# Fitting a minibinder to an XRE-family regulator

The surface this binder covered had an exposed strand running beside a hydrophobic patch, with positively charged side chains along the rim. It belonged to a bacterial transcriptional regulator of the XRE family. All structures and outcomes here were computed, so experiments might tell a different story.

Target sequence: MSDLARSPKQIGSIIRRVRKKRGLSQMELSERTGLRQGTISLIETGNPAARIETLLAVLAALDLDFRISTREPGPSHTDDLEDLFG

Starting binder, 79 residues: SNKNVILAARLLEVTELANGRREFRFELIYRRDGRTYPAIVDVTAPPGIDAEDIAGLFGFIEELLDLLDDDDDDDDDDN

Predicted complex (target, then binder):
């Protein structure tokens, strides 16, 4: 398991890497998101920290879609998940 | 510290989609308020994005879990 991206700089560098893998310029991403190019640049350098909604919009424009499903905890299911650390 | 902390994740499945896109299914374990919960995270990604790239976004996923809890105190980016 890689270290989690918890800082604006770490998240920004991943966004830049994904954008480059998609072959998009900052201007093209700006056009897709409706954000200014300077805002894209600041997000990618982590300065200042972007709001979560802005990050979601950028990731969506990079064609990354996240679906999270949680399940109500049950004794058997919870125990199985905790065993994954063993 | 975050309200939700991912403790472990594993890639369950990669499904090929149209136009070279892929769907990555992860099983996560996260901790909130001293309890451990499961989650399934499906990420649809364009060509050229691999599971390592997506794993680098798990801190962002912790923030998404915080939104789902409907108790949005803060983003703990400085911890």
């Amino acid at each position: 398991m890689s270290d989690l991206a918890r800082s604006p700089k770490q998240i920004g560098s991943i966004i830049r890497r994904v954008r480059k893998k998609r072959g998009l310029s900052q201007m093209e991403l700006s056009e897709r998101t409706g954000l200014r190019q300077g805002t894209i640049s600041l997000i990618e350098t982590g300065n200042p920290a972007a709001r979560i909604e802005t990050l979601l919009a950028v990731l969506a424009a990079l064609d990354l879609d996240f679906r999270i499903s949680t399940r109500e905890p049950g004794p058997s299911h919870t125990d199985d998940l905790e065993d994954l650390f063993g | 510290s975050n309200k939700n902390v991912i403790l472990a994740a594993r890639l369950l499945e990669v499904t090929e989609l149209a136009n070279g896109r892929r769907e990555f299914r992860f099983e996560l374990i996260y901790r909130r308020d001293g309890r451990t919960y499961p989650a399934i995270v499906d990420v649809t990604a364009p060509p050229g994005i691999d599971a390592e790239d997506i794993a680098g976004l798990f801190g962002f996923i912790e923030e998404l879990l915080d939104l789902l809890d409907d108790d949005d105190d803060d983003d703990d980016d400085d911890n």

At the start, the binder's third strand paired with the target's strand around D65 to S69, while the binder's helix lay across the target's I14, I52, L55, L56, L59 and F66. A script chose the swaps, building each candidate on the incumbent, the best design so far. Swaps always name binder residues.

## The helix and its lead-in loop

The first candidate combined D42N, I49W and G56K. Strand residue D42 shared a backbone hydrogen bond with the target's R67, loop residue I49 rested on the target's V18 and K21, and helix residue G56 grazed the target's A5 and I14. With these swaps, the binder was predicted to hold the target less firmly. The tryptophan reached the target's L59, L62 and L64, but the pose shifted and the binder's D53 lost its salt bridge to the target's K21. The added bulk may have displaced the helix.

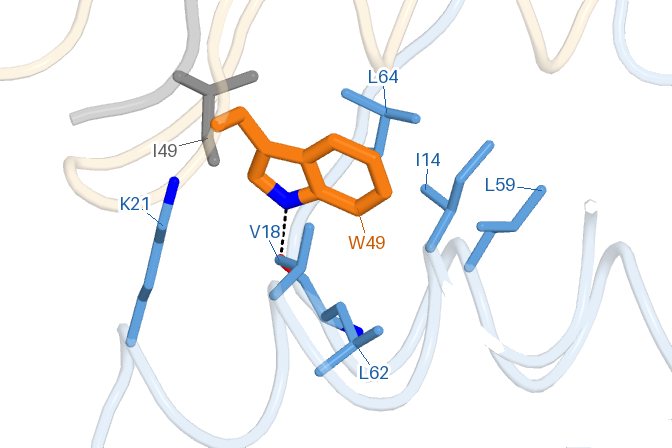
I49W near the target's V18, K21, L59, L62 and L64, with the old side chain gray, the new one orange and target residues blue. The close-ups each come from a single predicted structure, whose polar contacts are dashed; the text counts only contacts that most of the models share.

Next came F58W, on a helix residue that leaned against the target's M1 and L4. Predicted affinity improved, and this became the incumbent. The tryptophan kept only the L4 contact, while the binder's E52 and D53 gained backbone hydrogen bonds to the target's R17. The benefit may have come from reseating the helix.

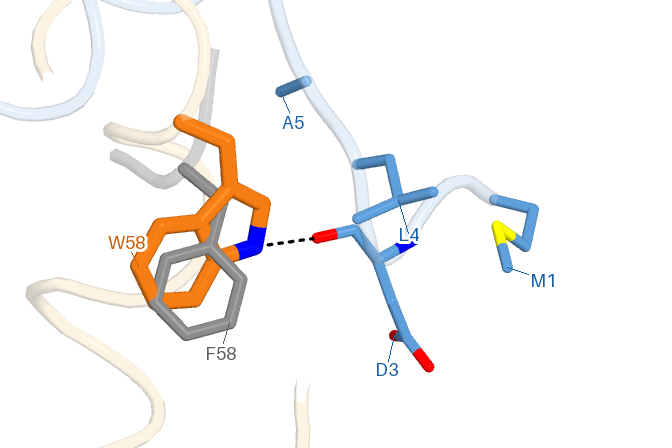
F58W beside the target's M1, D3, L4 and A5.

T36R, G59P and I61V arrived together. Strand residue T36 had touched the target's T78; on the helix, G59 had skimmed the target's R6 and I11, and I61 had met its F66 and I68. In modelled affinity this candidate came out ahead, and all three swaps were carried forward. In a shifted pose, the proline nestled against the target's S7 and I11, the valine retained F66, and the arginine brushed L81. Proline offers a compact nonpolar surface that glycine lacks, though no swap could be credited alone.

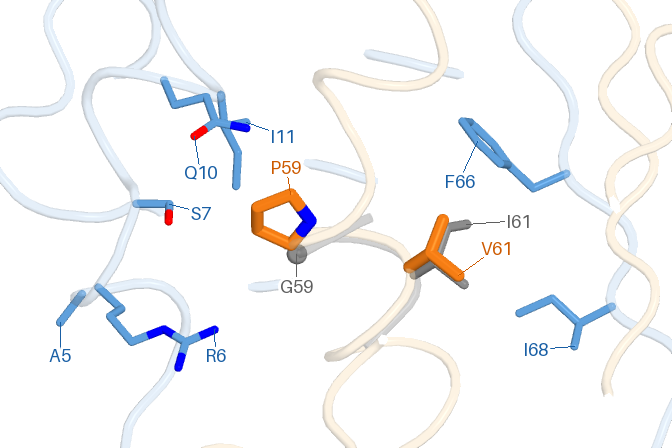
G59P and I61V with the target's S7, I11, F66 and I68.

## The hydrophobic patch and the paired strand

F60L changed a helix residue sitting among the target's I52, L55, L56, L59 and F66. Built into the incumbent, it roughly preserved predicted binding and was not adopted. Leucine still reached the target's I52, L55 and F66, apparently enough hydrophobic contact in this setting.

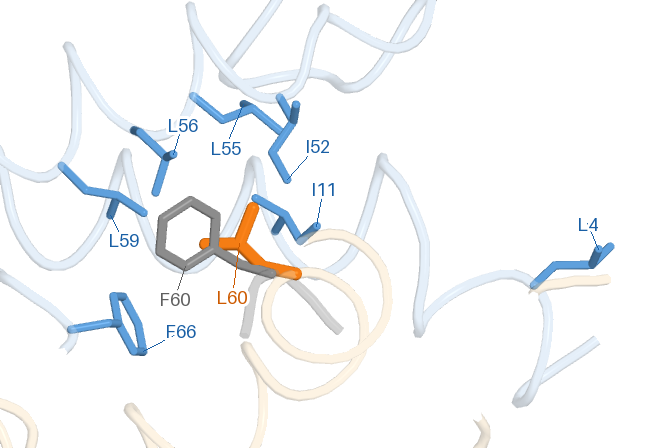
F60L among the target's I52, L55, L56, L59 and F66.

Another candidate joined R35L and A39S to F60W at that same patch. On the strand, R35 had no lasting target contact and A39 just reached the target's S69 and T70. The combination seemed to hurt predicted binding badly. The serine hydrogen-bonded to the backbone of the target's S69, but the tryptophan met the target's I11, L55 and L59 while giving up I52, L56 and F66. Its larger ring may have fitted poorly, although it was never tested alone.

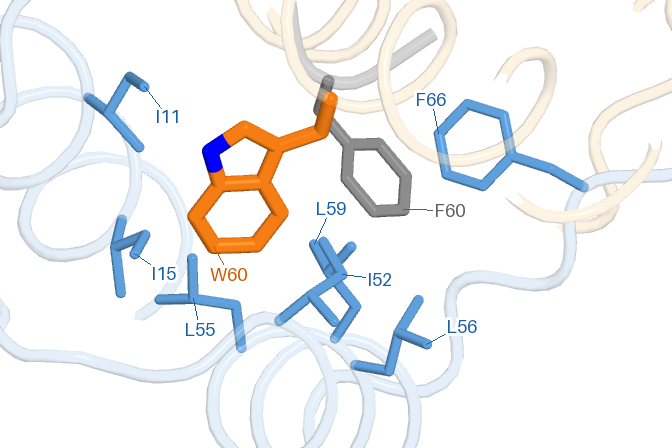
F60W near the target's I11, L55, L59 and F66.

L57D replaced a helix leucine lying against the target's I11, I14 and F66. With it, the binder's computed grip weakened. The aspartate touched the target's Q10 and I11 and hydrogen-bonded to the I11 backbone, but left I14 and F66 as the pose moved. One hydrogen bond probably could not repay the lost hydrophobic packing and the cost of a charge among nonpolar neighbors.

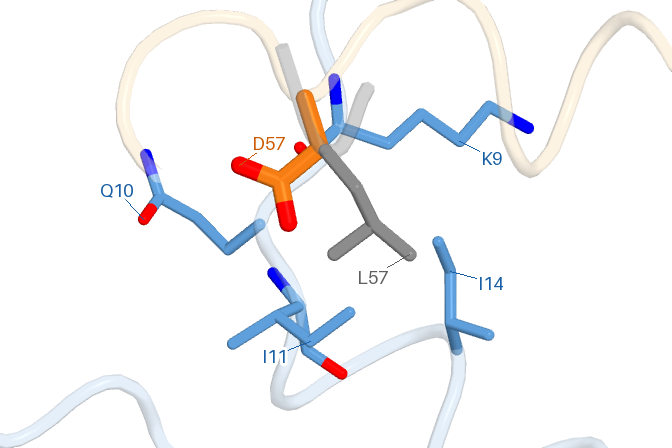
L57D near the target's Q10, I11 and I14, with the old binder laid onto the new pose.

P38K and F60M followed, altering a strand proline that touched the target's L81 and the phenylalanine in the patch. Predicted affinity was maintained, and the incumbent stayed. The lysine formed a backbone hydrogen bond with the target's E72, and methionine reached the same target residues as phenylalanine had. A flexible nonpolar chain could apparently stand in for the ring.

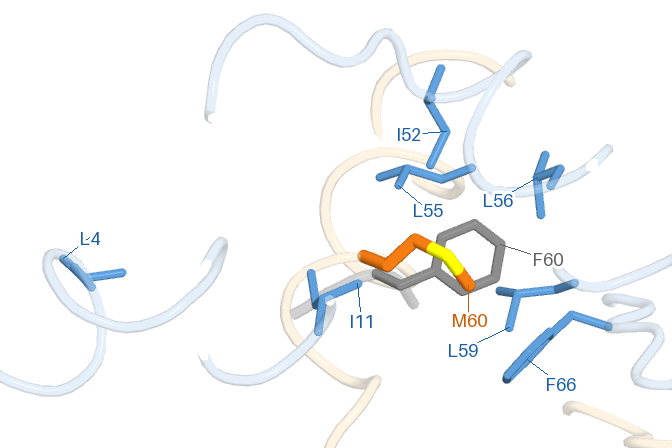
F60M among the target's I52, L55, L56, L59 and F66.

The next candidate carried S1Y, D42E and L64Y. Terminal S1 had grazed the target's S2, D42 paired with the backbone of the target's R67, and helix residue L64 lay on the target's L56, F66 and I68. Its predicted affinity fell far behind the incumbent's, even though the glutamate added a salt bridge to the target's R67. The tyrosine at 64 lost the target's F66, and the binder's E63 and L68 lost packing too. A bulky, polar-tipped ring may have crowded this spot, though the other swaps could share the blame.

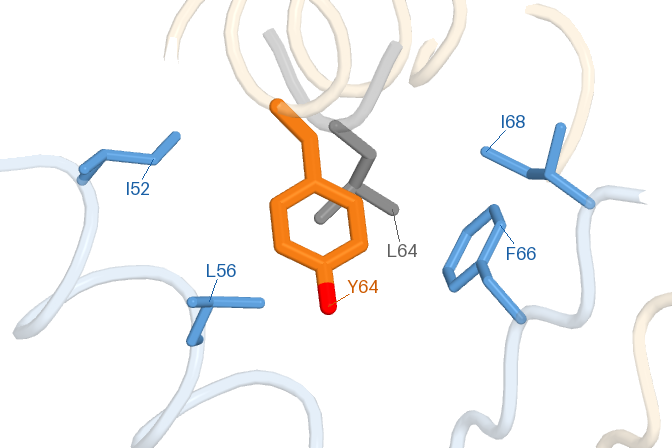
L64Y beside the target's I52, L56, F66 and I68.

Y37H changed a strand residue with no consistent target contact. The swap left modelled binding about where it was and was not kept. Histidine only brushed the target's L81, suggesting that this side chain contributed little.

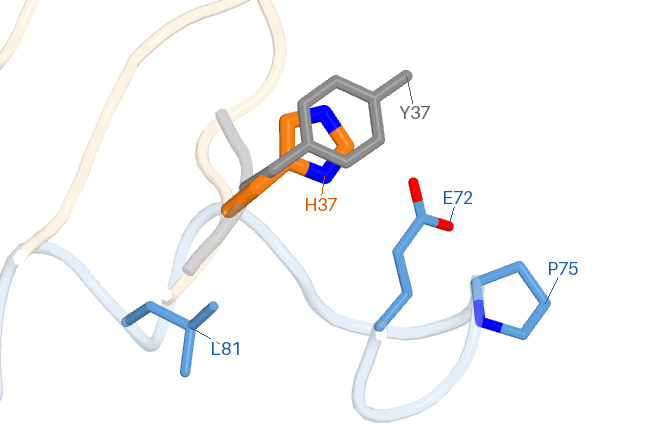
Y37H near the target's E72, P75 and L81.

R36K, L57A and L64I were then combined. R36 had skimmed the target's L81, L57 lay on the target's I11, I14 and F66, and L64 on its L56, F66 and I68. This set seemed to hurt predicted binding. The pose shifted, the lysine found no stable partner, alanine kept only the target's F66, and isoleucine met its I52 and I68. As with L57D, position 57 no longer covered the target's I14, a plausible part of the cost.

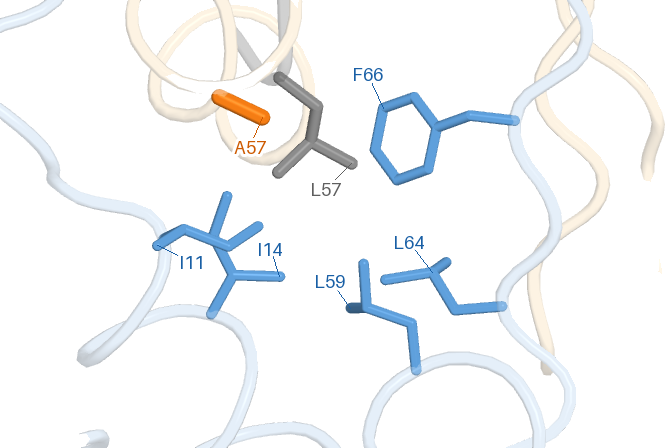
L57A with the target's I11, I14 and F66.

## The outer strands and the target's tail

S1A and E27L changed the terminal serine, which grazed the target's S2, and a second-strand glutamate touching the target's L84. With both, the binder was expected to hold on less firmly. The alanine had no regular contact, while the leucine kept the target's L84 and added F85. These contacts did not explain the decline.

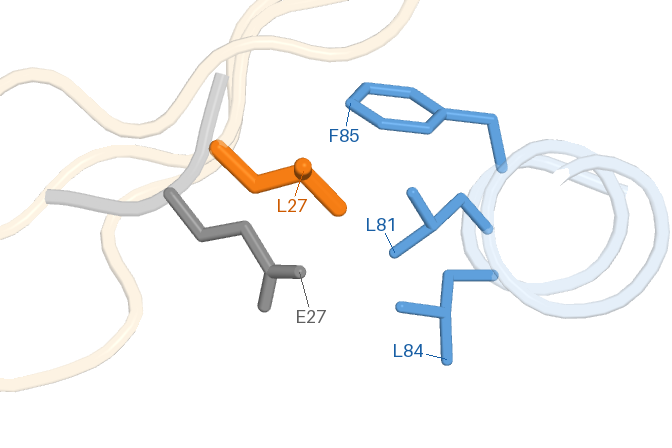
E27L beside the target's L81, L84 and F85.

A8I and A9M sat on the first strand, where A8 touched the target's F85 and A9 had no persistent partner. Computed affinity improved, and both swaps entered the incumbent. Neither new side chain held a steady contact with the target. Elsewhere, the binder's N4 and R21 gained hydrogen bonds to the target's R6 and D63, respectively, and the binder's D50 formed a salt bridge with the target's K21. The effect was probably indirect, perhaps through better packing within the binder.

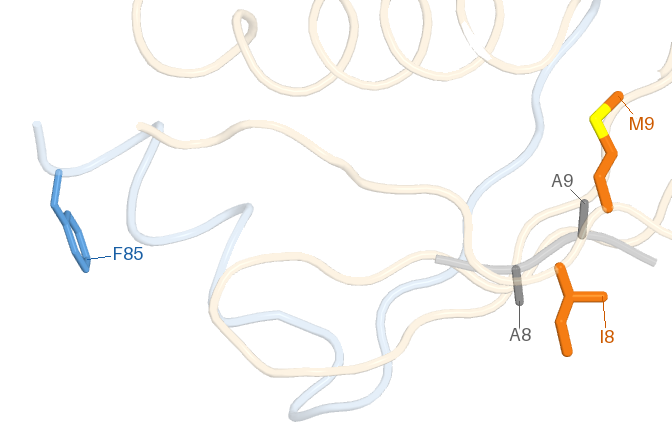
A8I and A9M with the target's F85.

## The helix and the charged rim

L68I altered a helix leucine resting on the target's I68. Its predicted affinity came out about even, so the incumbent stood. Isoleucine kept that contact, suggesting that either branched hydrophobic side chain could serve.

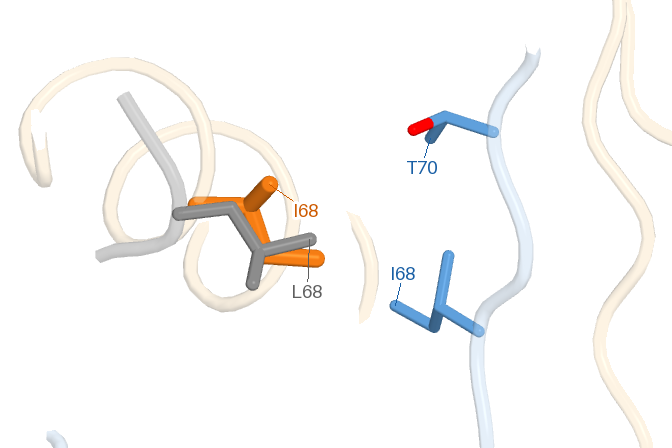
The binder's L68I next to the target's I68 and T70.

P38G, I49V and D53E came as a set. P38 had grazed the target's T70 and R71, I49 lay on the target's V18 and K21, and helix residue D53 formed salt bridges with the target's R17 and K21. Together the swaps preserved predicted binding and were not adopted. Glycine still skimmed the target's T70, valine retained V18, and glutamate kept both salt bridges. Conserving the negative charge likely mattered more than side-chain length.

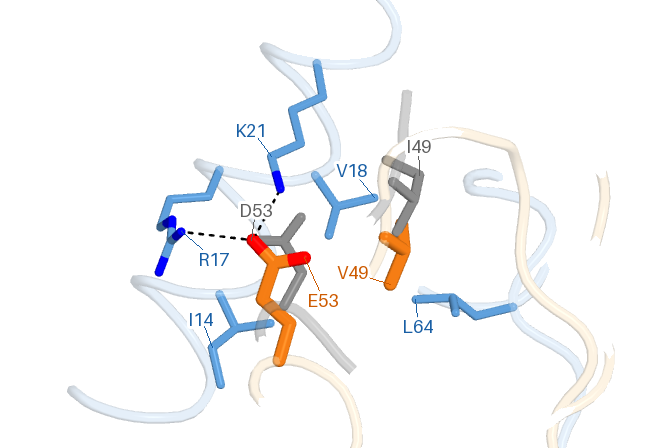
D53E and I49V near the target's R17, V18 and K21.

F60L returned on the newer incumbent, where the phenylalanine touched the target's I11 as well as I52, L55, L56, L59 and F66. This time it seemed to hurt modelled binding. Leucine missed the target's I11 and L59, and the binder's P59, L64 and L65 each lost a contact. Given the earlier neutral result, the ring's advantage apparently depended on how the surrounding helix was seated.

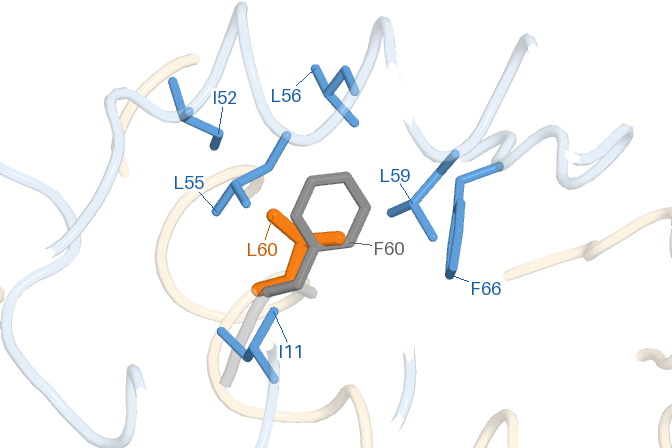
F60L with the target's I11, I52, L55, L56, L59 and F66.

D53N, L64R and L68I were tried together on the helix. D53 had bridged to the target's R17 and K21, L64 covered the target's L56, F66 and I68, and L68 also met the target's I68. With this trio, predicted binding was far weaker. No reliable bound arrangement emerged, so new contacts could not be read. Since L68I alone had been neutral, the likelier causes were the lost charge at 53, an arginine facing the hydrophobic patch, or both.

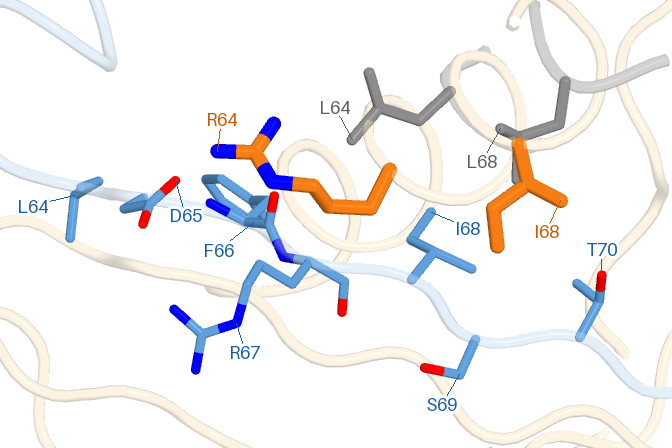
L64R and L68I near the target's F66, R67 and I68, with the variant laid onto the earlier design's pose.

V41I, D53H and D77F changed a strand valine on the target's I68, the aspartate bridging to the target's R17 and K21, and a tail aspartate that touched the target's M1 and hydrogen-bonded to its S2. Predicted affinity worsened sharply. The isoleucine added the target's F66, but histidine merely rested on R17 and phenylalanine found no lasting partner. The binder's D50 also lost its salt bridge. Weaker charge pairing was a likely cause, although no swap was isolated.

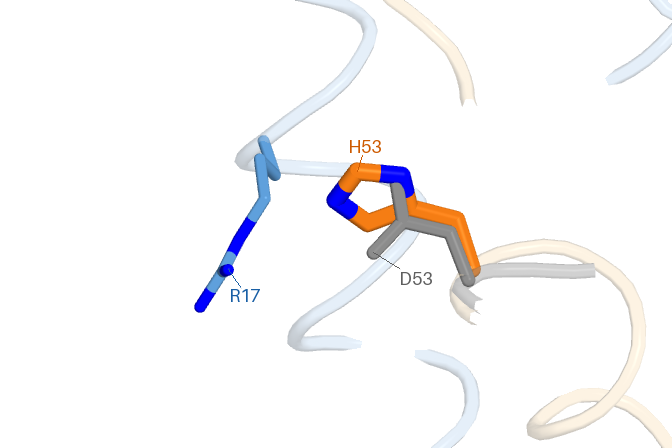
D53H beside the target's R17, with the old binder laid onto the new pose.

## The whole interface

The best design carried A8I, A9M, T36R, F58W, G59P and I61V. It was predicted to bind far better than the starting design, with a confidently modelled interface.

Final binder: SNKNVILIMRLLEVTELANGRREFRFELIYRRDGRRYPAIVDVTAPPGIDAEDIAGLWPFVEELLDLLDDDDDDDDDDN

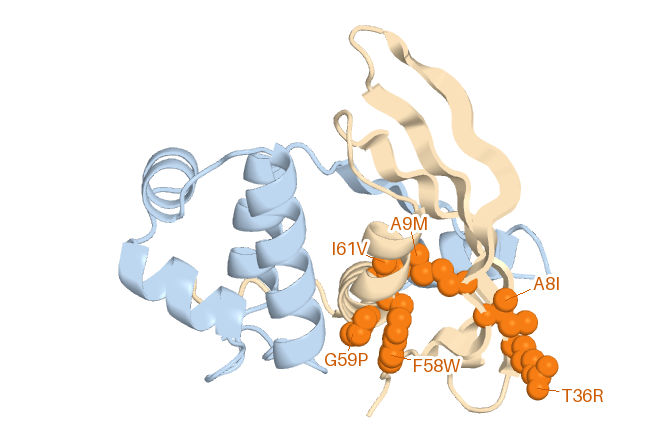
The final complex, with the target pale blue, the binder pale orange and side chains that differ from the start as orange spheres.

The predictions favored a binder that paired along the target's strand, using backbone hydrogen bonds from positions 40, 42 and 44 to the target's S69, R67 and D65. Beside it, they favored a hydrophobic helix face, with leucine at 57 over the target's I11 and I14, phenylalanine at 60 in the central patch, and leucine at 64 against the target's L56, F66 and I68. Tryptophan at 58 helped on its own, proline at 59 and valine at 61 belonged to a successful set, and position 68 accepted leucine or isoleucine.

At the rim, the models favored aspartate or glutamate at 53, facing the target's R17 and K21. They argued against a charge at 57 and, less cleanly because swaps were combined, against shrinking 57, putting tryptophan at 49 or 60, placing tyrosine or arginine at 64, or removing the negative charge at 53.